# A nanobody against a DUF1871 domain-containing protein

A tryptophan, its broad ring presented from a helix, marks the site where this nanobody is modelled on its target, a DUF1871 domain-containing protein from Acinetobacter. All structures and outcomes here are computed, and none is measured.

Target sequence: MFTEENRHVSLLHAINKILIKDWDPLYIYRNPALQDEYEEYLPSLFRFICEQASETEIFEYLWWVENKVMEVKGNKTHTLKIAHLLKDLQED

Starting nanobody: QLQLVESGGGLVQAGGSLRLSCTASGSIISAGWFRQGPGKEREFVAYIIIRVGVIYYADSVKGRFTISRDNAKNTLYLQMNSLKSEDTAVYYCAAHPSGETGVEVWGKGTRVTVSS

The two are predicted to dock like this:
């Protein structure tokens, strides 16, 4: 049985998986104690995906977070790839 | 080409208030305010992610400055309260256009001088 809540939870899990497994600018993937590190970004990304935001919007958000919030030296090619993966979660 | 025009700068006494405006000539997805004081490097002040309304502030301005937006006028505002002499700077608006990835556009700046 699928409900609206189940669809939202599944989407949030898919987003978080991409953030931890593929994006992971803080290198926390192998640390079980830090698996919630990226949860603060889920509400914004959830809205981007549900509202059909462009790949450009997703990229600029991730890039801002990397450079200004996390203050890590980012790789634009990698961040573009992550924006693409997140964009692909959108349904037509 | 996206253009940004700042206004609202001027001379104000410490403790006073000013509101800066930045009008964009085209569609933007994120924007903010930066400033450069005399002899200093340019520093981040406030930023907004427009779709989701998420706002970031530099620690030095939290509680005193408020960023906001009027979508109908395509205008970004910075309300500056409780101004201090260290807020003296040229304030710049910067934005990312909706149609070009990795592009950041800057205004020419507006000068704010806070006198004691």
């Amino acid at each position: 049985m699928f409900t609206e809540e189940n669809r939202h939870v599944s989407l949030l899990h898919a987003i978080n998986k991409i953030l931890i497994k593929d994006w992971d600018p803080l290198y926390i993937y192998r640390n079980p104690a830090l698996q919630d590190e990226y949860e603060e970004y889920l509400p914004s990304l959830f809205r981007f995906i549900c509202e059909q935001a462009s790949e450009t919007e997703i990229f600029e958000y991730l890039w801002w977070v990397e450079n200004k919030v996390m203050e890590v030296k980012g790789n634009k090619t990698h961040t573009l790839k992550i924006a693409h993966l997140l964009k692909d979660l959108q349904e037509d | 080409q996206l253009q940004l025009v700042e206004s609202g700068g001027g001379l104000v006494q410490a403790g006073g208030s000013l509101r800066l405006s930045c009008t964009a000539s085209g569609s933007i997805i994120s924007a903010g305010w930066f400033r450069q004081g005399p002899g200093k490097e340019r520093e981040f002040v406030a930023y907004i992610i427009i779709r989701v309304g998420v706002i970031y502030y530099a620690d030095s301005v939290k509680g005193r400055f408020t960023i906001s937006r009027d979508n109908a006028k395509n205008t970004l505002y910075l309300q500056m309260n409780s101004l201090k002499s260290e807020d003296t700077a040229v304030y710049y608006c910067a934005a990312h256009p909706s149609g070009e990835t990795g592009v950041e556009v800057w205004g020419k700046g507006t000068r704010v001088t806070v006198s004691s």

Numbering is sequential along each chain and follows no antibody scheme. In the starting model, the target's Trp64 meets binder residues Phe44, Tyr47, Ile49 and Tyr56. The target also offers the aromatic Phe48 and Tyr61 and the acidic Glu51, Glu57 and Glu60. Each trial edits the best design so far, called the working design, and is compared with it.

## Val52→Phe + Val103→His

Carrying Val52→Phe + Val103→His, the binder is predicted to attach far less firmly. Its Val52 rests against target Ser44, Arg47 and Phe48, while its Val103 only grazes target Glu60. The variant has no reliable pose. A phenyl ring may be too bulky at position 52, but the edits cannot be judged separately. Both are dropped.

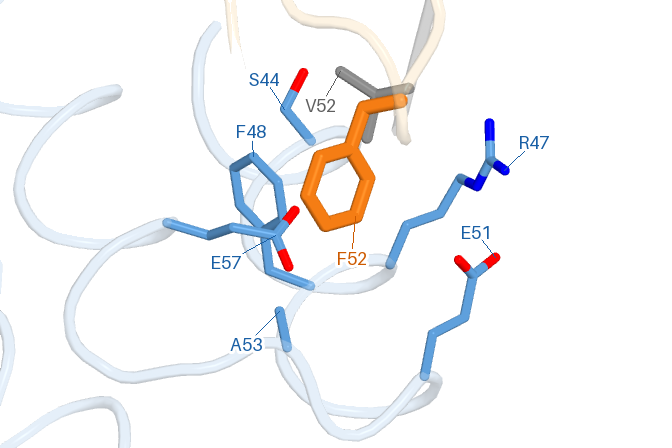
Val52→Phe is overlaid on the earlier pose, with the old side chain gray, the new one orange, and target residues including Ser44, Arg47 and Phe48 blue. Only one of the repeated predictions is pictured each time, with dashes for its possible hydrogen bonds; only those that persist from model to model count as bonds in the text.

## Ile29→Phe + Tyr56→Pro

Against the working design, the Ile29→Phe + Tyr56→Pro variant is predicted to bind far more weakly. Binder Ile29 lies across target Thr56, Glu57 and Glu60, and binder Tyr56 against target Trp64 and Val69. The variant cannot be placed with confidence. Proline removes an aromatic face and a backbone NH, and phenylalanine may crowd the target helix. Neither is kept.

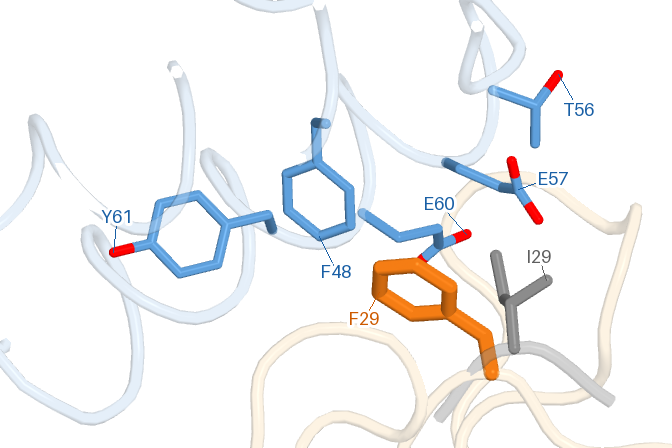
Ile29→Phe is shown with target Thr56, Glu57 and Glu60.

## Arg51→Lys + Ser98→Gly

Arg51→Lys + Ser98→Gly appears to impair predicted binding severely. Binder Arg51 forms salt bridges with target Glu51 and Glu57, whereas binder Ser98 hardly reaches target Thr56. No dependable complex emerges, and the edits are discarded. Lysine keeps the charge, so arginine's reach and flat guanidinium group may matter, though glycine could also loosen its own loop.

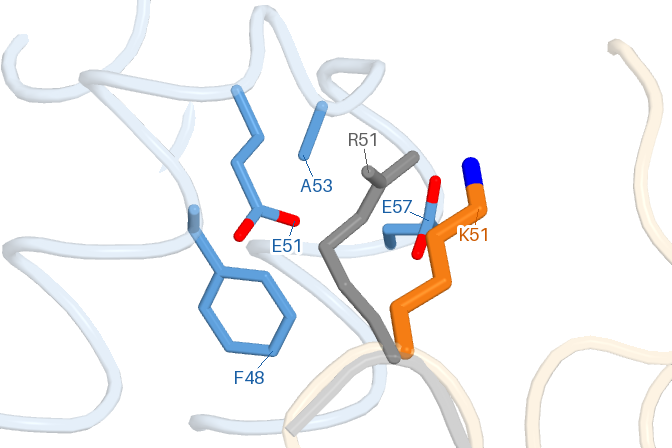
Arg51→Lys is overlaid on the earlier pose near target Glu51 and Glu57.

## Arg51→Ser + Ser98→Phe

With Arg51→Ser + Ser98→Phe, the binder is expected to hold far less firmly. Serine is short and neutral and cannot replace arginine's salt bridges, while phenylalanine adds bulk at the interface margin. Either could explain why the pose is uncertain. The starting sequence remains the working design.

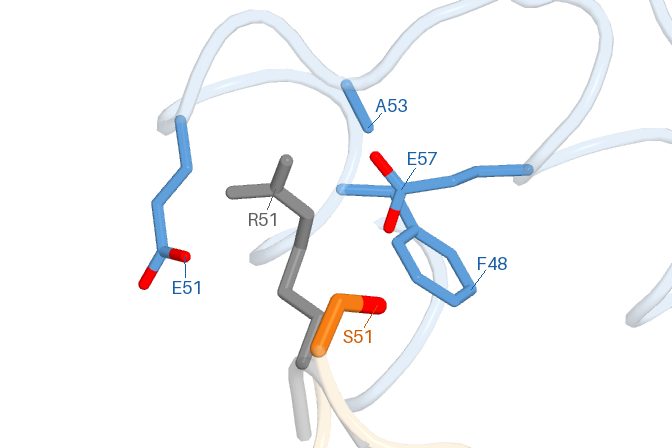
Arg51→Ser is overlaid on the earlier pose near target Phe48, Glu51 and Glu57.

## Tyr47→Met + Ile49→Met

Compared with the working design, the Tyr47→Met + Ile49→Met variant is predicted to bind more tightly. Binder Met47 keeps the contact with target Trp64 and adds Tyr61. Binder position 49, formerly against target Tyr61 and Trp64, now spans Phe48, Glu57, Glu60 and Tyr61.

The pose shifts as well. Binder Ser30 gains hydrogen bonds to target Glu60 and Trp64, while binder Arg51 loses its backbone hydrogen bond to target Arg47 and its packing against Phe48 and Glu51. The flexible methionines plausibly let the surfaces settle together differently. Both are carried forward.

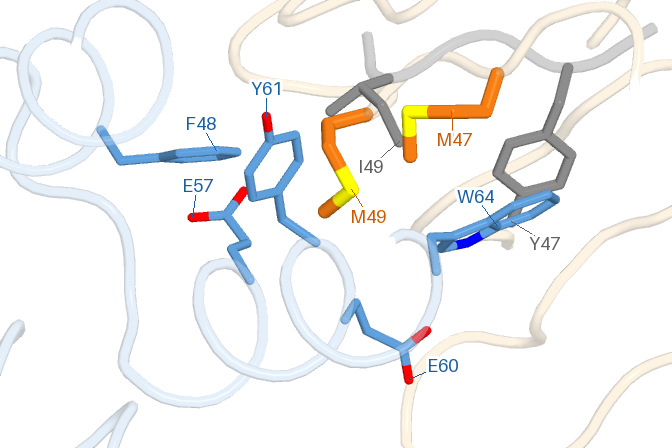
Tyr47→Met + Ile49→Met is shown with target Phe48, Tyr61 and Trp64.

## Gly53→Asp + Val54→Trp

Gly53→Asp + Val54→Trp appears to weaken modelled binding greatly. Binder Gly53 skims target Arg47, and binder Val54 nestles against target Ser44, Phe48 and Tyr61. The variant finds no convincing placement and is set aside. Tryptophan may overfill the valine's space, or the loop may need glycine's backbone freedom.

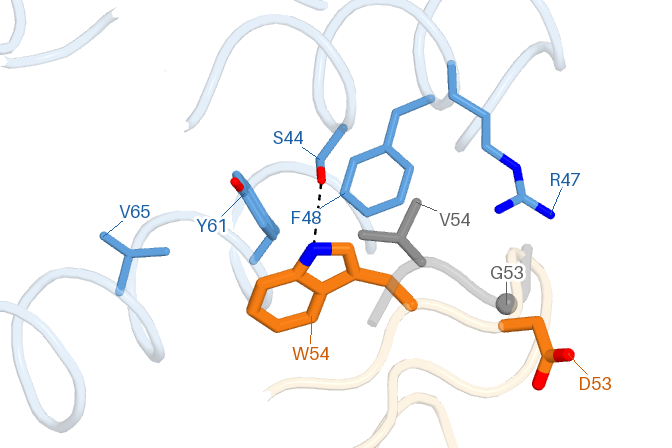
Gly53→Asp + Val54→Trp is shown with target Ser44, Arg47, Phe48 and Tyr61.

## Val52→Arg + His96→Asn

Carrying Val52→Arg + His96→Asn, the binder is predicted to attach far less firmly. Its Val52 makes a backbone hydrogen bond to target Arg47, and its His96 hydrogen-bonds to target Glu60 and touches Trp64. The new pose is unreliable. Arginine may be repelled by target Arg47, and asparagine lacks histidine's ring surface. Neither edit is retained.

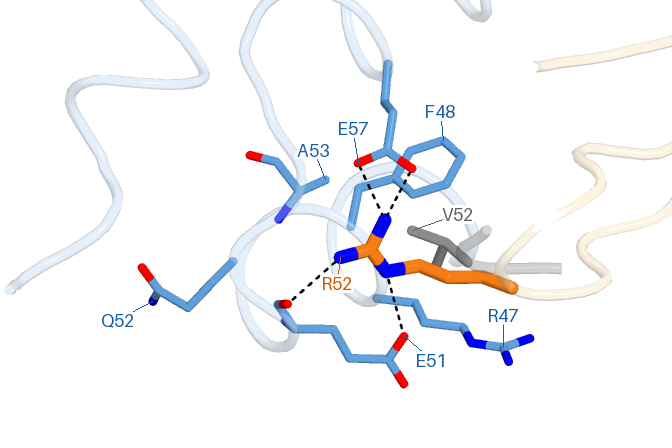
Val52→Arg is shown with target Arg47, Phe48 and Glu51.

## Arg51→Thr + Gly102→Glu

Relative to the working design, the Arg51→Thr + Gly102→Glu variant has far weaker computed binding. Threonine cannot reproduce binder Arg51's salt bridge to target Glu57. Binder Gly102 bonds through its backbone to target Glu60, so glutamate there could bring like charges together. With no trustworthy pose, both explanations remain inferences. The pair is dropped.

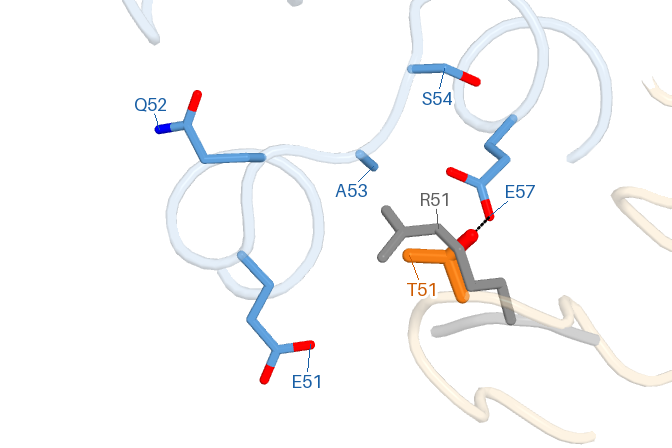
Arg51→Thr is shown with target Glu51, Gln52 and Glu57.

## Ser30→Arg + Gly32→Asn

Ser30→Arg + Gly32→Asn appears to impair predicted binding. Binder Arg30 trades serine's hydrogen bonds to target Glu60 and Trp64 for a salt bridge with Glu60 and a bond to its backbone. Binder position 32 stays marginal. Despite some gains elsewhere, binder Phe34 leaves target Trp64, and binder Phe44 leaves target Lys68 and Val69. The new salt bridge seems not to repay the lost packing, and the edits are discarded.

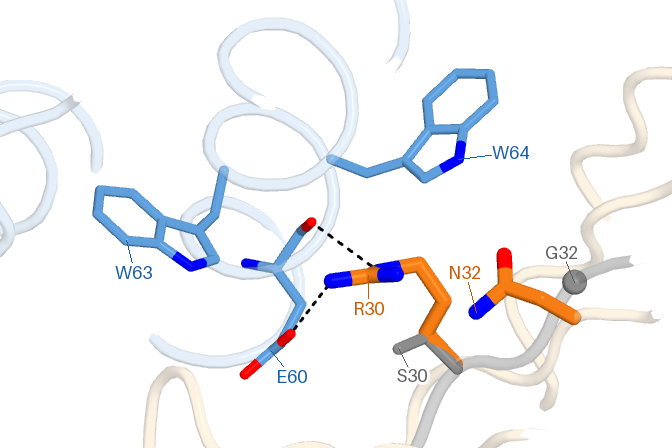
Ser30→Arg + Gly32→Asn is shown with target Glu60, Trp63 and Trp64.

## Met49→Phe

With Met49→Phe, the binder is expected to hold less firmly. The ring keeps contact with target Phe48 and Tyr61 and reaches Trp64, but gives up Glu57 and Glu60. Binder Ser30 also loses its hydrogen bonds to target Glu60 and Trp64. In these surroundings, the rigid ring may gain aromatic contact at the expense of nearby polar bonds. Met49 stays.

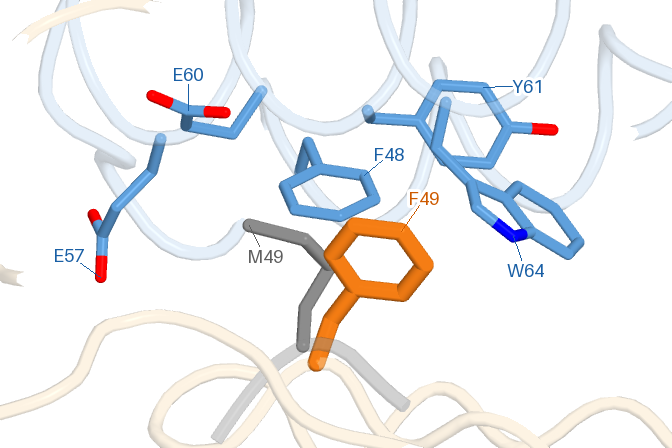
Met49→Phe is shown with target Phe48, Tyr61 and Trp64.

## Thr101→Leu

Against the working design, the Thr101→Leu variant is predicted to bind more tightly. Both residues touch target Phe59 and make a backbone hydrogen bond to target Lys76, but leucine also reaches target Leu80. A larger nonpolar side chain probably covers this hydrophobic patch better. Leu101 joins the working design.

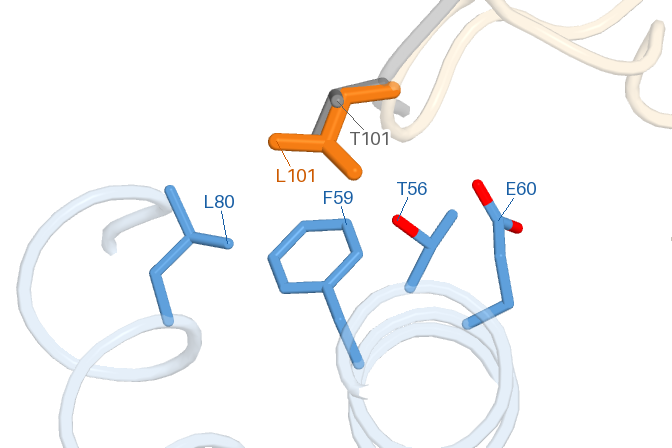
Thr101→Leu is shown with target Thr56, Phe59 and Leu80.

## Met47→Ile + Met49→Phe

Met47→Ile + Met49→Phe appears to improve predicted binding. Binder Ile47 stays against target Trp64, and binder Phe49 again meets target Phe48, Tyr61 and Trp64. Binder Arg51 gains hydrogen bonds to the backbone of target Glu51 and Gln52, and binder Val52 now touches that Glu51, although binder Ser30 and Phe34 part from target Trp64.

Since Phe49 alone is unfavorable in the earlier trial, its value seems to depend on context. The shorter Ile47 may make room for the ring, though Leu101 is now present too. Both edits are carried forward.

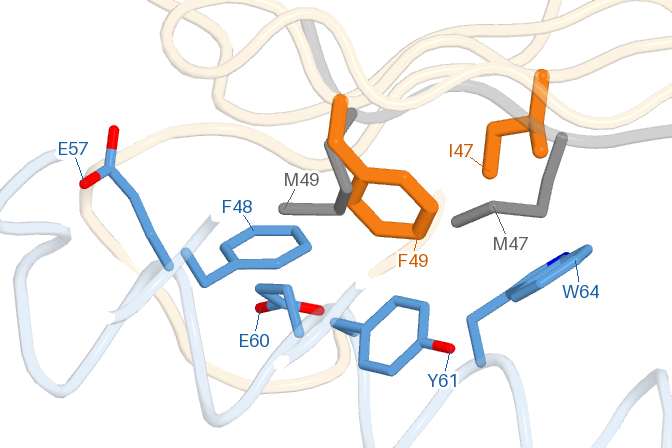
Met47→Ile + Met49→Phe is shown with target Phe48, Tyr61 and Trp64.

## Val52→Glu

Carrying Val52→Glu, the binder is predicted to attach far less firmly. Valine lies against target Arg47, Phe48 and Glu51, and the variant yields no credible pose. Glutamate may be repelled by target Glu51 or be costly to bury. Variants with phenylalanine or arginine here also fare poorly, albeit alongside other edits, which suggests a preference for a small nonpolar residue. Val52 stays.

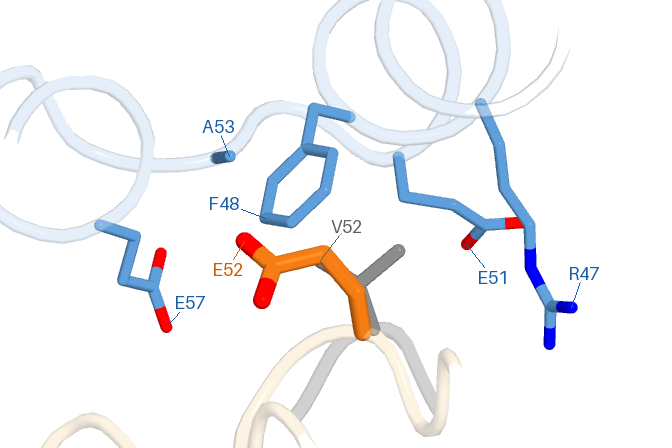
Val52→Glu is overlaid on the earlier pose near target Arg47, Phe48 and Glu51.

## Leu101→Thr

Compared with the working design, the Leu101→Thr variant has weaker computed binding. Threonine retains target Phe59, Leu80 and the backbone bond to Lys76, but loses Thr56. The contact at stake differs from that in the opposite swap, so leucine's advantage probably lies in its overall nonpolar surface. Leu101 is kept.

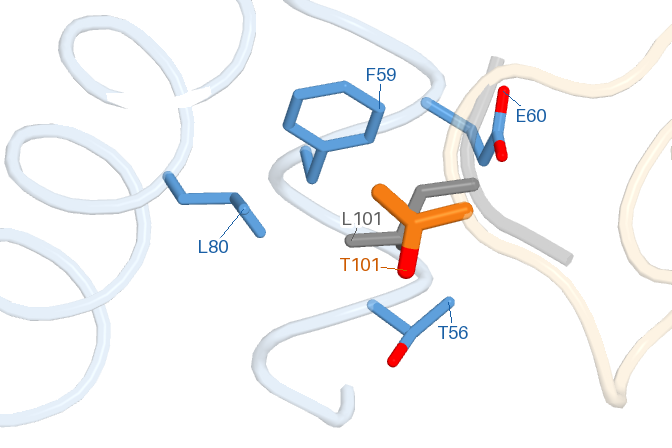
Leu101→Thr is shown with target Thr56, Phe59 and Leu80.

## Ile47→Leu + His96→Glu

Ile47→Leu + His96→Glu appears to impair modelled binding severely. Binder Ile47 touches target Trp64, and binder His96 touches target Glu60. The variant cannot be positioned reliably and is dropped. Repulsion between the glutamates is a plausible cause, but leucine's different branching may contribute.

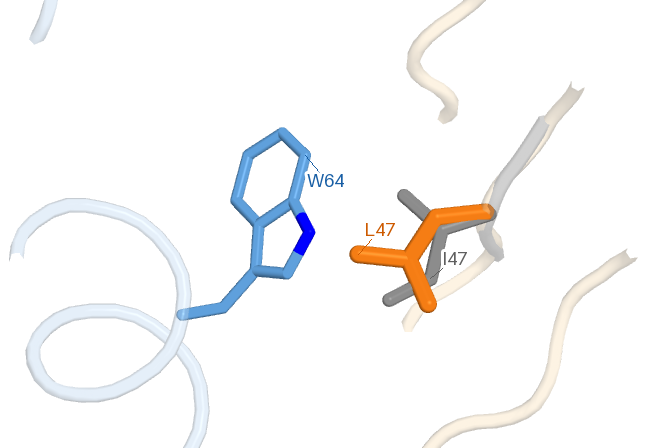
Ile47→Leu is overlaid on the earlier pose beside target Trp64.

## Arg51→Thr + Tyr56→Phe

With Arg51→Thr + Tyr56→Phe, the binder is expected to hold far less firmly. Its Thr51 hydrogen-bonds to target Glu57, but the salt bridge and the bonds to the backbone of target Glu51 and Gln52 disappear. Binder Phe56 still lies against target Tyr61 and Trp64 but, lacking a hydroxyl, loses tyrosine's hydrogen bonds to Ser44 and Tyr61. Either polar loss could account for the result. Neither edit is kept.

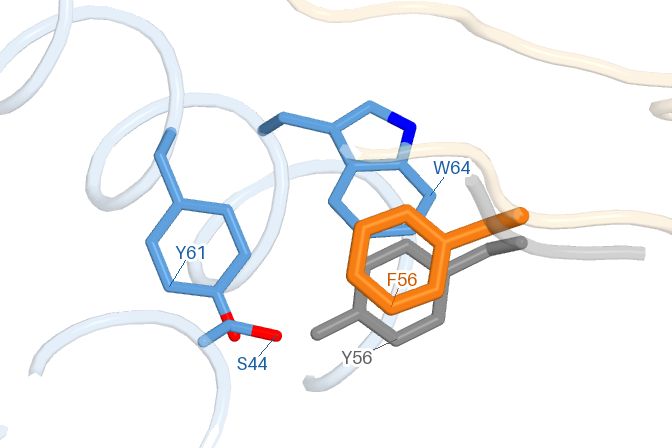
Tyr56→Phe is shown with target Ser44, Tyr61 and Trp64.

## Phe49→Ile + Leu101→Asp

Relative to the working design, the Phe49→Ile + Leu101→Asp variant is predicted to bind far more weakly. Isoleucine removes the ring facing target Phe48, Tyr61 and Trp64, while aspartate would put a charge against target Phe59 and Leu80. No reliable pose results. The starting design accommodates Ile49, so suspicion falls on aspartate, though it is untested alone. Both edits are discarded.

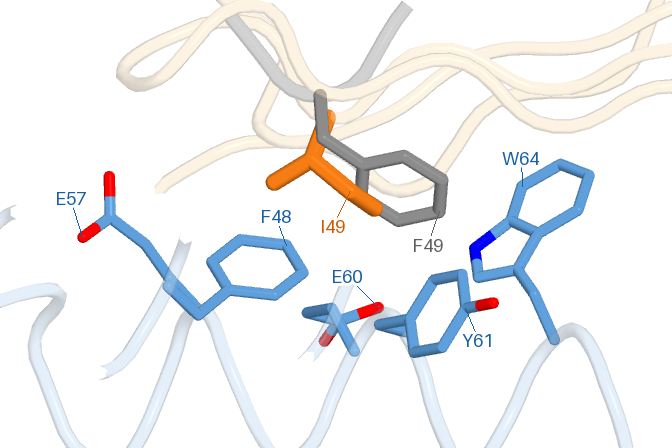
Phe49→Ile is shown with target Phe48, Tyr61 and Trp64.

## What this target wants from a binder

The best design overall carries Tyr47→Ile + Ile49→Phe + Thr101→Leu relative to the start. It is predicted to bind far better, with a confidently modelled interface.

Final nanobody: QLQLVESGGGLVQAGGSLRLSCTASGSIISAGWFRQGPGKEREFVAIIFIRVGVIYYADSVKGRFTISRDNAKNTLYLQMNSLKSEDTAVYYCAAHPSGELGVEVWGKGTRVTVSS

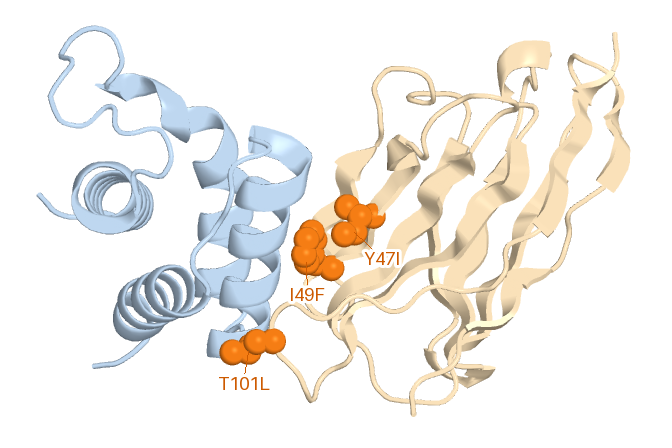
The final complex shows the target in pale blue and the binder in pale orange, with side chains that differ from the start as orange spheres.

The predictions favor a hydrophobic core over the target's Phe48, Tyr61 and Trp64, with binder Ile47 and Phe49 chosen as a pair. They also favor leucine over threonine at binder position 101, facing target Thr56, Phe59 and Leu80. Compact valines suit binder position 52 and, less certainly, position 54.

Around the core, the preferred model uses binder Arg51 to reach target Glu57 and the nearby loop backbone, and binder Tyr56 to hydrogen-bond with target Ser44 and Tyr61. Binder Ile29, His96 and Gly102 meet target Glu60. Support for these positions comes only from paired edits, and the salt bridge from binder Glu104 to target Lys68 is untested.

The predictions disfavor variants that replace binder Arg51, add bulk or charge at binder positions 52 to 54, or place acidic side chains beside target Glu60 or the hydrophobic patch at target Phe59.